Interviewer: A leucine sits among lysines and arginines at this site on the target, a LAGLIDADG homing endonuclease domain protein from candidate-phyla bacteria. The binder is a 64-residue minibinder.

The target sequence: MLTKDYIVGLVDGEGSFTAYVRNPDQINRTTRRVKIEPRFYVKLIEKDKVILDALKEYFKCGNVYFQKDNRENHQHCYRFEVANRTDLAEIIIPFFKENRLRFPSKRYDFQIFCEIMRRIRKGEHLIPSGLRDLYKLKQKMH

The starting design: QEFLVDEEDFKEYVELVKEFIKKIIKRLKENPGALKPIFTKDDEQFLKNMKEFMKLYEEQLERQ

Computed backbone of the complex, before any changes:
């Protein structure tokens, strides 16, 4: 079983807190049907997949997916990903609030991610002004 | 530009309302004396958002 400090260090270096947010002003141009998809993931090369399996065991949520990289000279990867909103709100976010990330850039992205999740739980993504504000907020990440 | 809502958005609406109801029931069980307002400011904003969503969804259905 991984330790809390190991997970924090791993996520500082290799983790991502992100969201897809549909641009409310881009009519009939998207293949996605949902308006917002928050995600937490860790992507590692194929040889290191065992670490992703251990993350899934530790959190008891999420999935490990194969991620093909079509770019020449890149190795194929696996991704541990949590996209279920309840798991993000009740497992992932509380873990990193109690076990603080140390990279300033990762802490900033995590703070934005938490605010996005707070607004999703209020249904703001389902109304025009709320989705527009979420789109602007997402653009601040990375 | 038109803000479109669909059946997937309605499914999200239903799940959010279910979560809200569970929260209110838990709050009432934990504080049966009604000395505090039942709804917080966040709760009131949530209900306002859900009302606005249903208005948009109903208007869109009428146009079909």
């Amino acid at each position: 079983m991984l330790t809390k400090d190991y997970i924090v260090g791993l996520v500082d270096g290799e983790g991502s807190f992100t969201a897809y947010v549909r641009n409310p002003d881009q009519i009939n141009r998207t293949t996605r049907r949902v308006k917002i998809e928050p995600r937490f993931y860790v992507k590692l090369i194929e040889k290191d997949k065992v670490i992703l399996d251990a993350l899934k065991e530790y959190f008891k949520c999420g999935n490990v997916y194969f991620q093909k990289d079509n770019r020449e000279n890149h190795q194929h990867c696996y991704r541990f990903e949590v996209a279920n909103r309840t798991d993000l709100a009740e497992i992932i976010i509380p873990f990193f609030k109690e076990n603080r990330l140390r990279f300033p850039s990762k802490r900033y992205d995590f703070q934005i991610f938490c605010e996005i999740m707070r607004r999703i739980r209020k249904g703001e993504h389902l109304i025009p002004s709320g989705l527009r504000d979420l789109y602007k907020l997402k653009q601040k990440m990375h | 530009q038109e803000f479109l809502v669909d059946e997937e958005d309605f499914k999200e609406y239903v799940e959010l309302v279910k979560e809200f109801i569970k929260k209110i029931i838990k709050r009432l069980k934990e504080n049966p004396g009604a000395l505090k307002p039942i709804f917080t400011k966040d709760d009131e904003q949530f209900l306002k958002n859900m009302k606005e969503f249903m208005k948009l969804y109903e208007e869109q259905l009428e146009r079909q």

How do they meet?

Designer: That leucine is target L126, touched by binder F3 from the opening loop, D9 from the first helix and F53 from the second. Binder D9, E12 and D42 form salt bridges with target K35, R85 and K122, respectively. Nothing here is measured in a lab: the structures are predictions, and every effect is judged from the computed interface.

Interviewer: Each round is compared with the running best, initially this design. Does the E8->D variant outperform it at binding?

Designer: No, they are predicted to perform alike, so E8 stays. Neither acid makes steady target contact from this first-helix position.

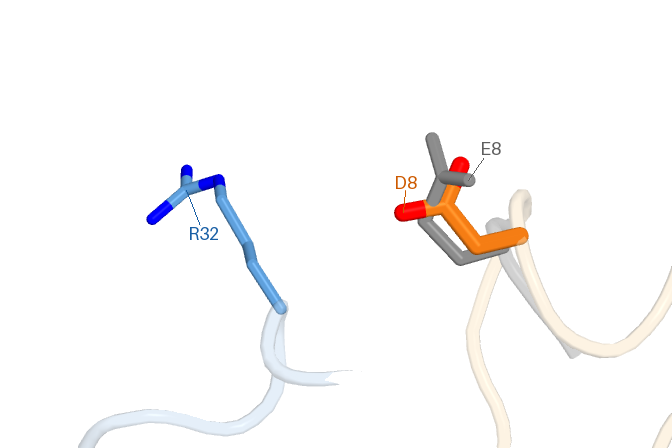
E8->D near target R32, with the old side chain gray, the new one orange and target residues blue. The close-ups each come from a single predicted structure, whose polar contacts are dashed; the description keeps to bonds found in a majority of the models.

Interviewer: Does V5->L/L16->N strengthen or weaken the complex?

Designer: It weakens the modelled complex. Loop position 5 only grazes the target either way. In the first helix, L16 lies against target R121, whereas the polar asparagine contacts target L126, and binder F3 and D9 lose their packing on that leucine. This rearrangement may be the cost, though neither mutation is isolated.

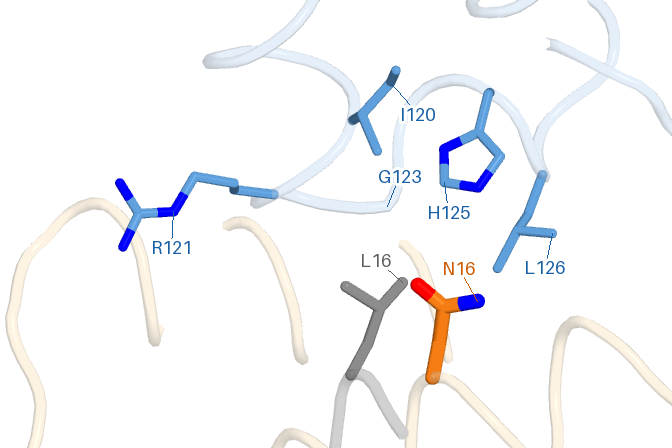
L16->N with target I120, R121, G123, H125 and L126.

Interviewer: Would you expect E52->R/F53->Q to loosen the binder's hold?

Designer: Yes, the predicted hold loosens sharply. These second-helix positions still touch target I127 and L126, respectively, while binder M50 leaves target G123. Glutamine is probably a poorer cover for leucine than phenylalanine, and arginine brings positive charge toward a basic site. Either could contribute.

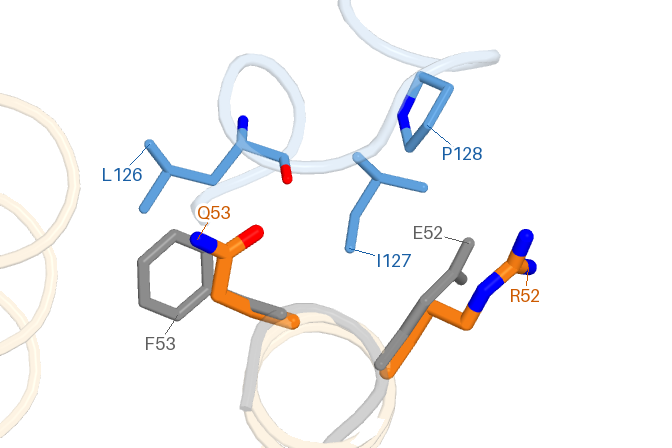
E52->R/F53->Q with target L126, I127 and P128.

Interviewer: Is F53->Y deleterious to binding?

Designer: Yes, it is predicted to be. Both rings rest on target L126, so the contacts don't explain it. Perhaps the added hydroxyl is unwelcome in nonpolar surroundings.

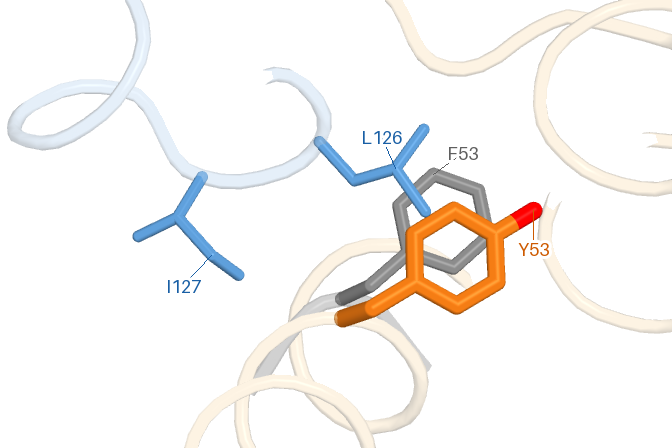
F53->Y beside target L126 and I127.

Interviewer: Does D9->H/E12->P outperform the running best?

Designer: No, it falls far short in the prediction. H9 gives up the salt bridge to target K35 and shifts to target R33 and V34. P12 loses the glutamate's salt bridge to target R85 and hydrogen bond to target H125, and proline can also disrupt a helix. Binder L4's backbone hydrogen bond to K35 goes too.

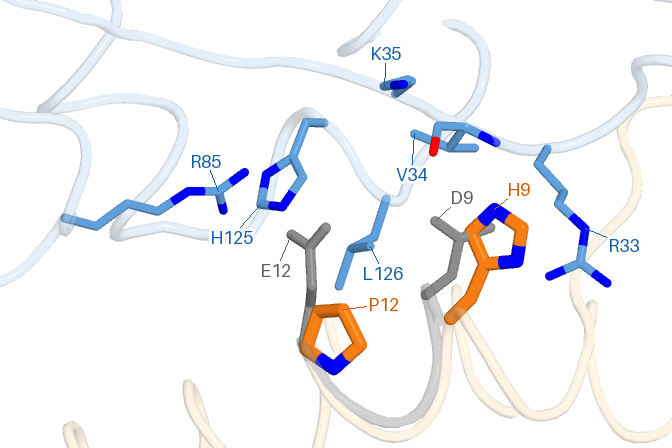
D9->H/E12->P with target R33, V34, K35, R85, H125 and L126.

Interviewer: Does N49->H/L56->F strengthen or weaken the complex?

Designer: It greatly weakens the computed complex. In the second helix, N49 hydrogen-bonds to the backbone of target K122. Histidine loses that bond, though it touches target E124 and I127. Position 56 stays on target P128. The missing bond is a plausible cause, but so is the bulkier phenylalanine.

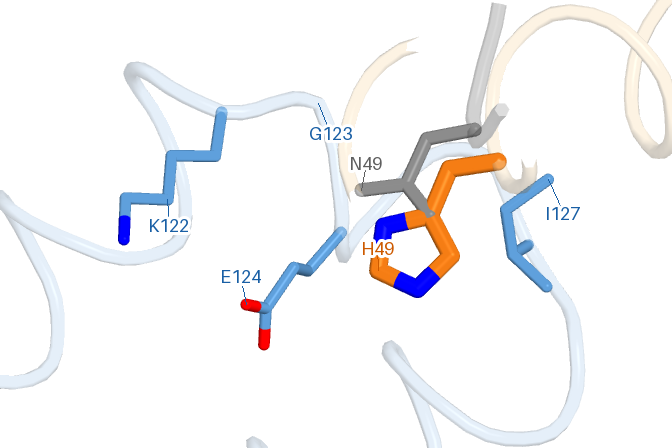
N49->H with target K122, G123, E124 and I127.

Interviewer: Would you expect E12->L to loosen the hold?

Designer: Yes, I'd expect it to loosen a great deal. Leucine packs against target L126 but cannot bond with target R85 or H125, and binder L16 comes off target R121. As a lone mutation, it suggests that nonpolar contact cannot replace those polar bonds.

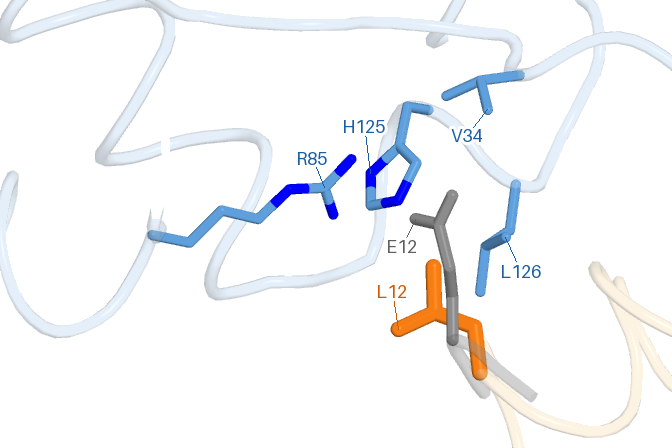
E12->L with target V34, R85, H125 and L126.

Interviewer: Is E12->T/F46->R deleterious?

Designer: Yes, severely so in the prediction. Short, uncharged threonine likewise trades target R85 and H125 for L126. In the second helix, position 46 still lies on target K122, but now sets a positive charge beside a lysine. Both mutations could hurt.

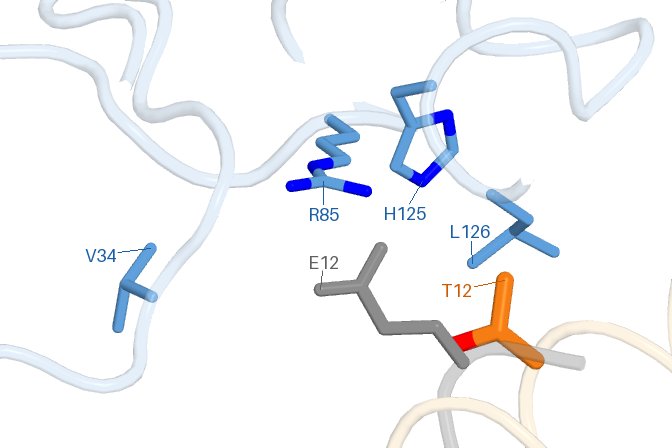
E12->T with target V34, R85, H125 and L126.

Interviewer: Does E2->D/E12->H outperform the running best?

Designer: No, it is predicted to underperform. Loop position 2 goes from no steady contact to brushing target R29. H12 hydrogen-bonds to both target R85 and H125 but forms no salt bridge, which hints that the negative charge itself matters.

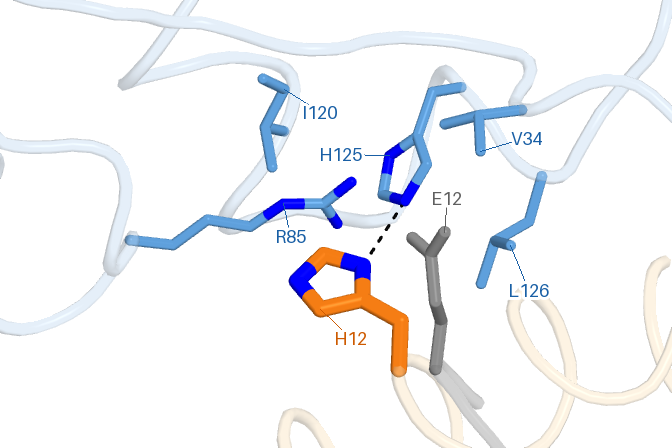
E12->H with target V34, R85, I120, H125 and L126.

Interviewer: Does L4->E strengthen or weaken the complex?

Designer: Neither, as modelled, so the starting design remains the running best. This loop residue bonds to target K35 through its backbone, which glutamate does too.

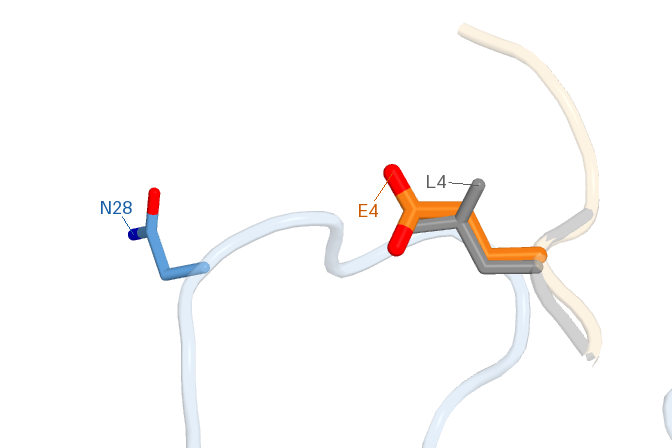
L4->E near target N28.

Interviewer: Would you expect Y13->M to loosen the hold?

Designer: No, the predicted hold tightens, and this becomes the running best. In the first helix, tyrosine only skims target L126, while methionine settles against it, perhaps because a flexible nonpolar chain fits more easily. Binder Q45 also gains contact with target K122, while binder M50 loses target G123.

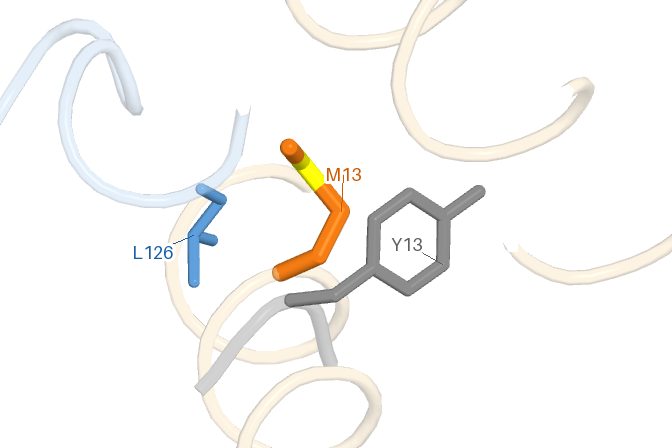
Y13->M beside target L126.

Interviewer: Is E12->D/K23->R deleterious?

Designer: No, it is predicted to be advantageous, and both mutations join M13 in the running best. Aspartate keeps the bonds to target R85 and H125 and adds packing on H125. Farther along the first helix, K23 has no steady contact, but arginine lies against target R121. Arginines can stack despite their like charges. Binder M13 loses its packing on target L126, and I can't divide the credit between the mutations.

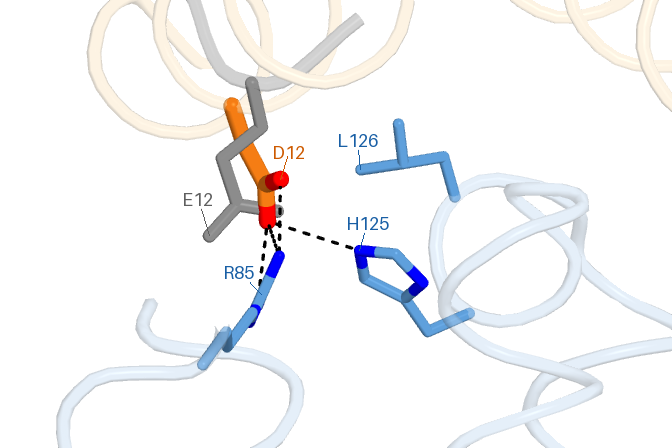
E12->D with target R85, H125 and L126.

Interviewer: Does L16->I/F46->Y outperform the running best?

Designer: No, its predicted binding is much poorer, although binder M13 regains target L126. Isoleucine branches close to the backbone and only brushes several residues, where leucine packs against target R121. Tyrosine stays on target K122 but adds a hydroxyl. Poorer fit at 16 is one possible reason.

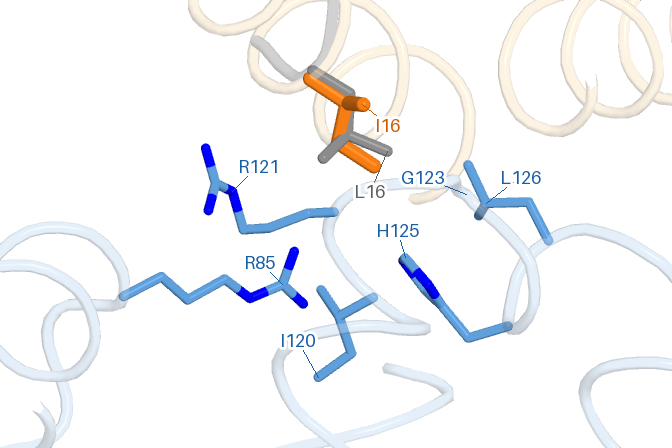
L16->I with target R85, I120, R121, G123, H125 and L126.

Interviewer: Does Q1->G/E8->D strengthen or weaken the complex?

Designer: Neither, by the prediction, so it isn't kept. The binder's tip shifts its glancing contact from target I27 to P24 and D25. D8 gains a salt bridge with target R32, but such bridges at an exposed edge often add little.

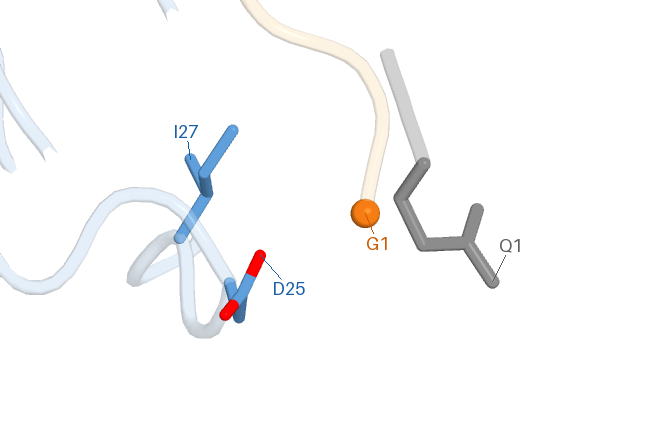
Q1->G near target D25 and I27.

Interviewer: Would you expect E8->D/I25->A to loosen the hold?

Designer: No, the computed hold is about the same, and the running best stands. D8 now merely grazes target R32, so that bridge seems unreliable. Binder position 25, in the first helix, has no steady target contact either way.

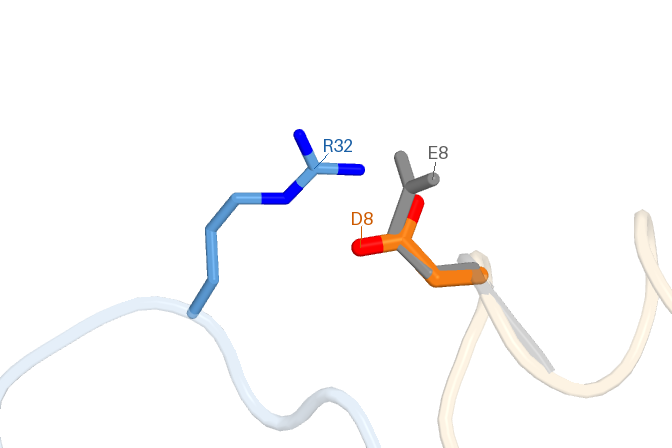
E8->D near target R32.

Interviewer: Is Q1->G alone deleterious?

Designer: No, it is predicted to be neutral, and Q1 stays. Glycine gives up only a faint touch on target I27.

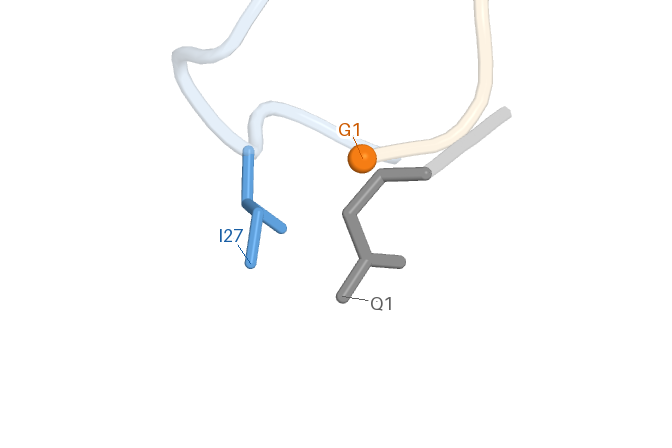
Q1->G near target I27.

Interviewer: Does D6->T outperform the running best?

Designer: No, they perform alike in the prediction, so D6 stays. The loop aspartate hardly reaches target R33, while threonine hydrogen-bonds to its backbone, and binder E8 picks up target V34. These added contacts bring no evident gain.

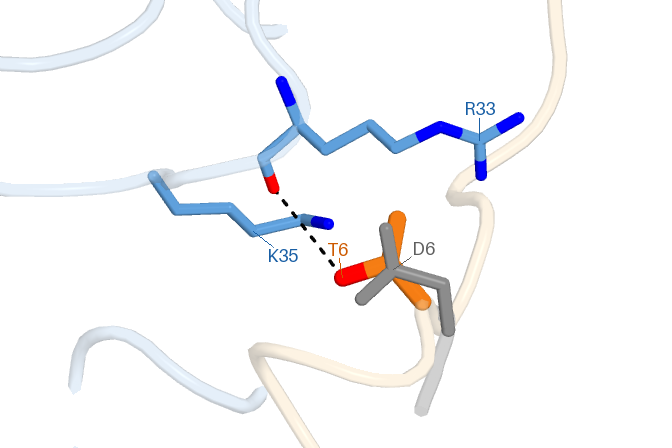
D6->T near target R33 and K35.

Interviewer: Does Q45->D/F46->D strengthen or weaken the complex?

Designer: It weakens the predicted complex considerably. Both original side chains pack against target K122. D45 scarcely reaches it, and D46 forms a salt bridge instead. Binder R23 also leaves target R121, and binder D42 loses a bridge to target R118. I infer that the new charge pair can't make up for the lost contacts, including packing along the lysine's carbon chain.

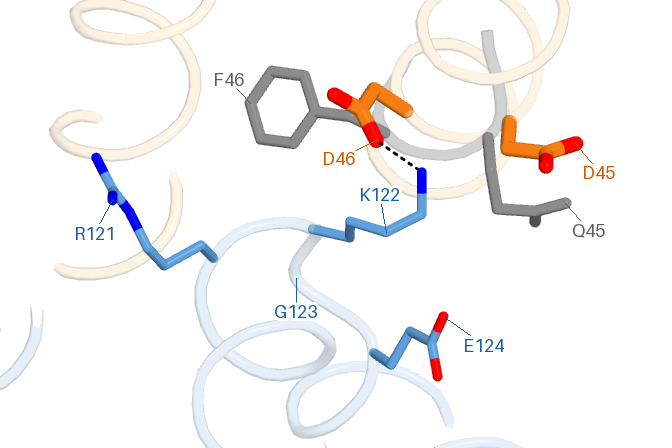
Q45->D/F46->D with target R121, K122, G123 and E124.

Interviewer: Would you expect Q1->G/E62->A to loosen the hold?

Designer: No, I'd expect little change, and it isn't kept. Position 1 grazes target I27 either way, and position 62, late in the second helix, makes no steady contact. Binder D6 gains contact with target R32, to no apparent effect.

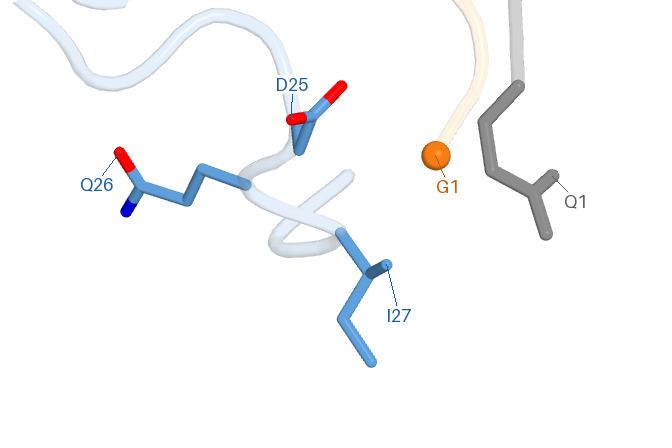
Q1->G near target D25, Q26 and I27.

Interviewer: Which design is best overall?

Designer: The one carrying E12->D/Y13->M/K23->R. It is predicted to bind better than the start, with a confidently modelled interface.

Its sequence: QEFLVDEEDFKDMVELVKEFIKRIIKRLKENPGALKPIFTKDDEQFLKNMKEFMKLYEEQLERQ

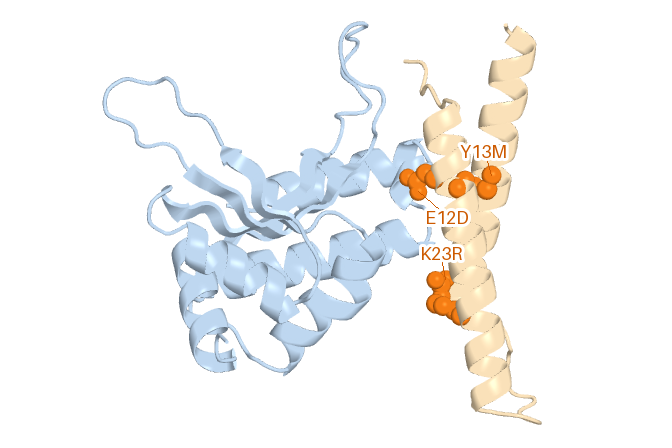
The whole final complex, with the target pale blue, the binder pale orange and side chains that differ from the start as orange spheres.

Interviewer: What does this target want from a binder?

Designer: The predictions favor nonpolar cover for target L126 and its neighbors, with well-placed acids around it. Binder F3, F53 and L56 supply that cover, and even tyrosine at 53 does worse. Methionine is preferred to tyrosine at 13, though its contact with L126 comes and goes. Position 12 favors an acid facing target R85 and H125, while binder D9 pairs with target K35, and D42 with target R118 and K122.

The predictions also favor keeping binder L16 and R23 against target R121, F46 against target K122 and N49 bonded to that lysine's backbone, although those positions change only in paired mutations. The substitutions tried at binder positions 1, 4, 6, 8, 25 and 62 matter little. What the predictions discourage is removing the charge at 12, making the packing residues more polar, or trading close packing for a salt bridge.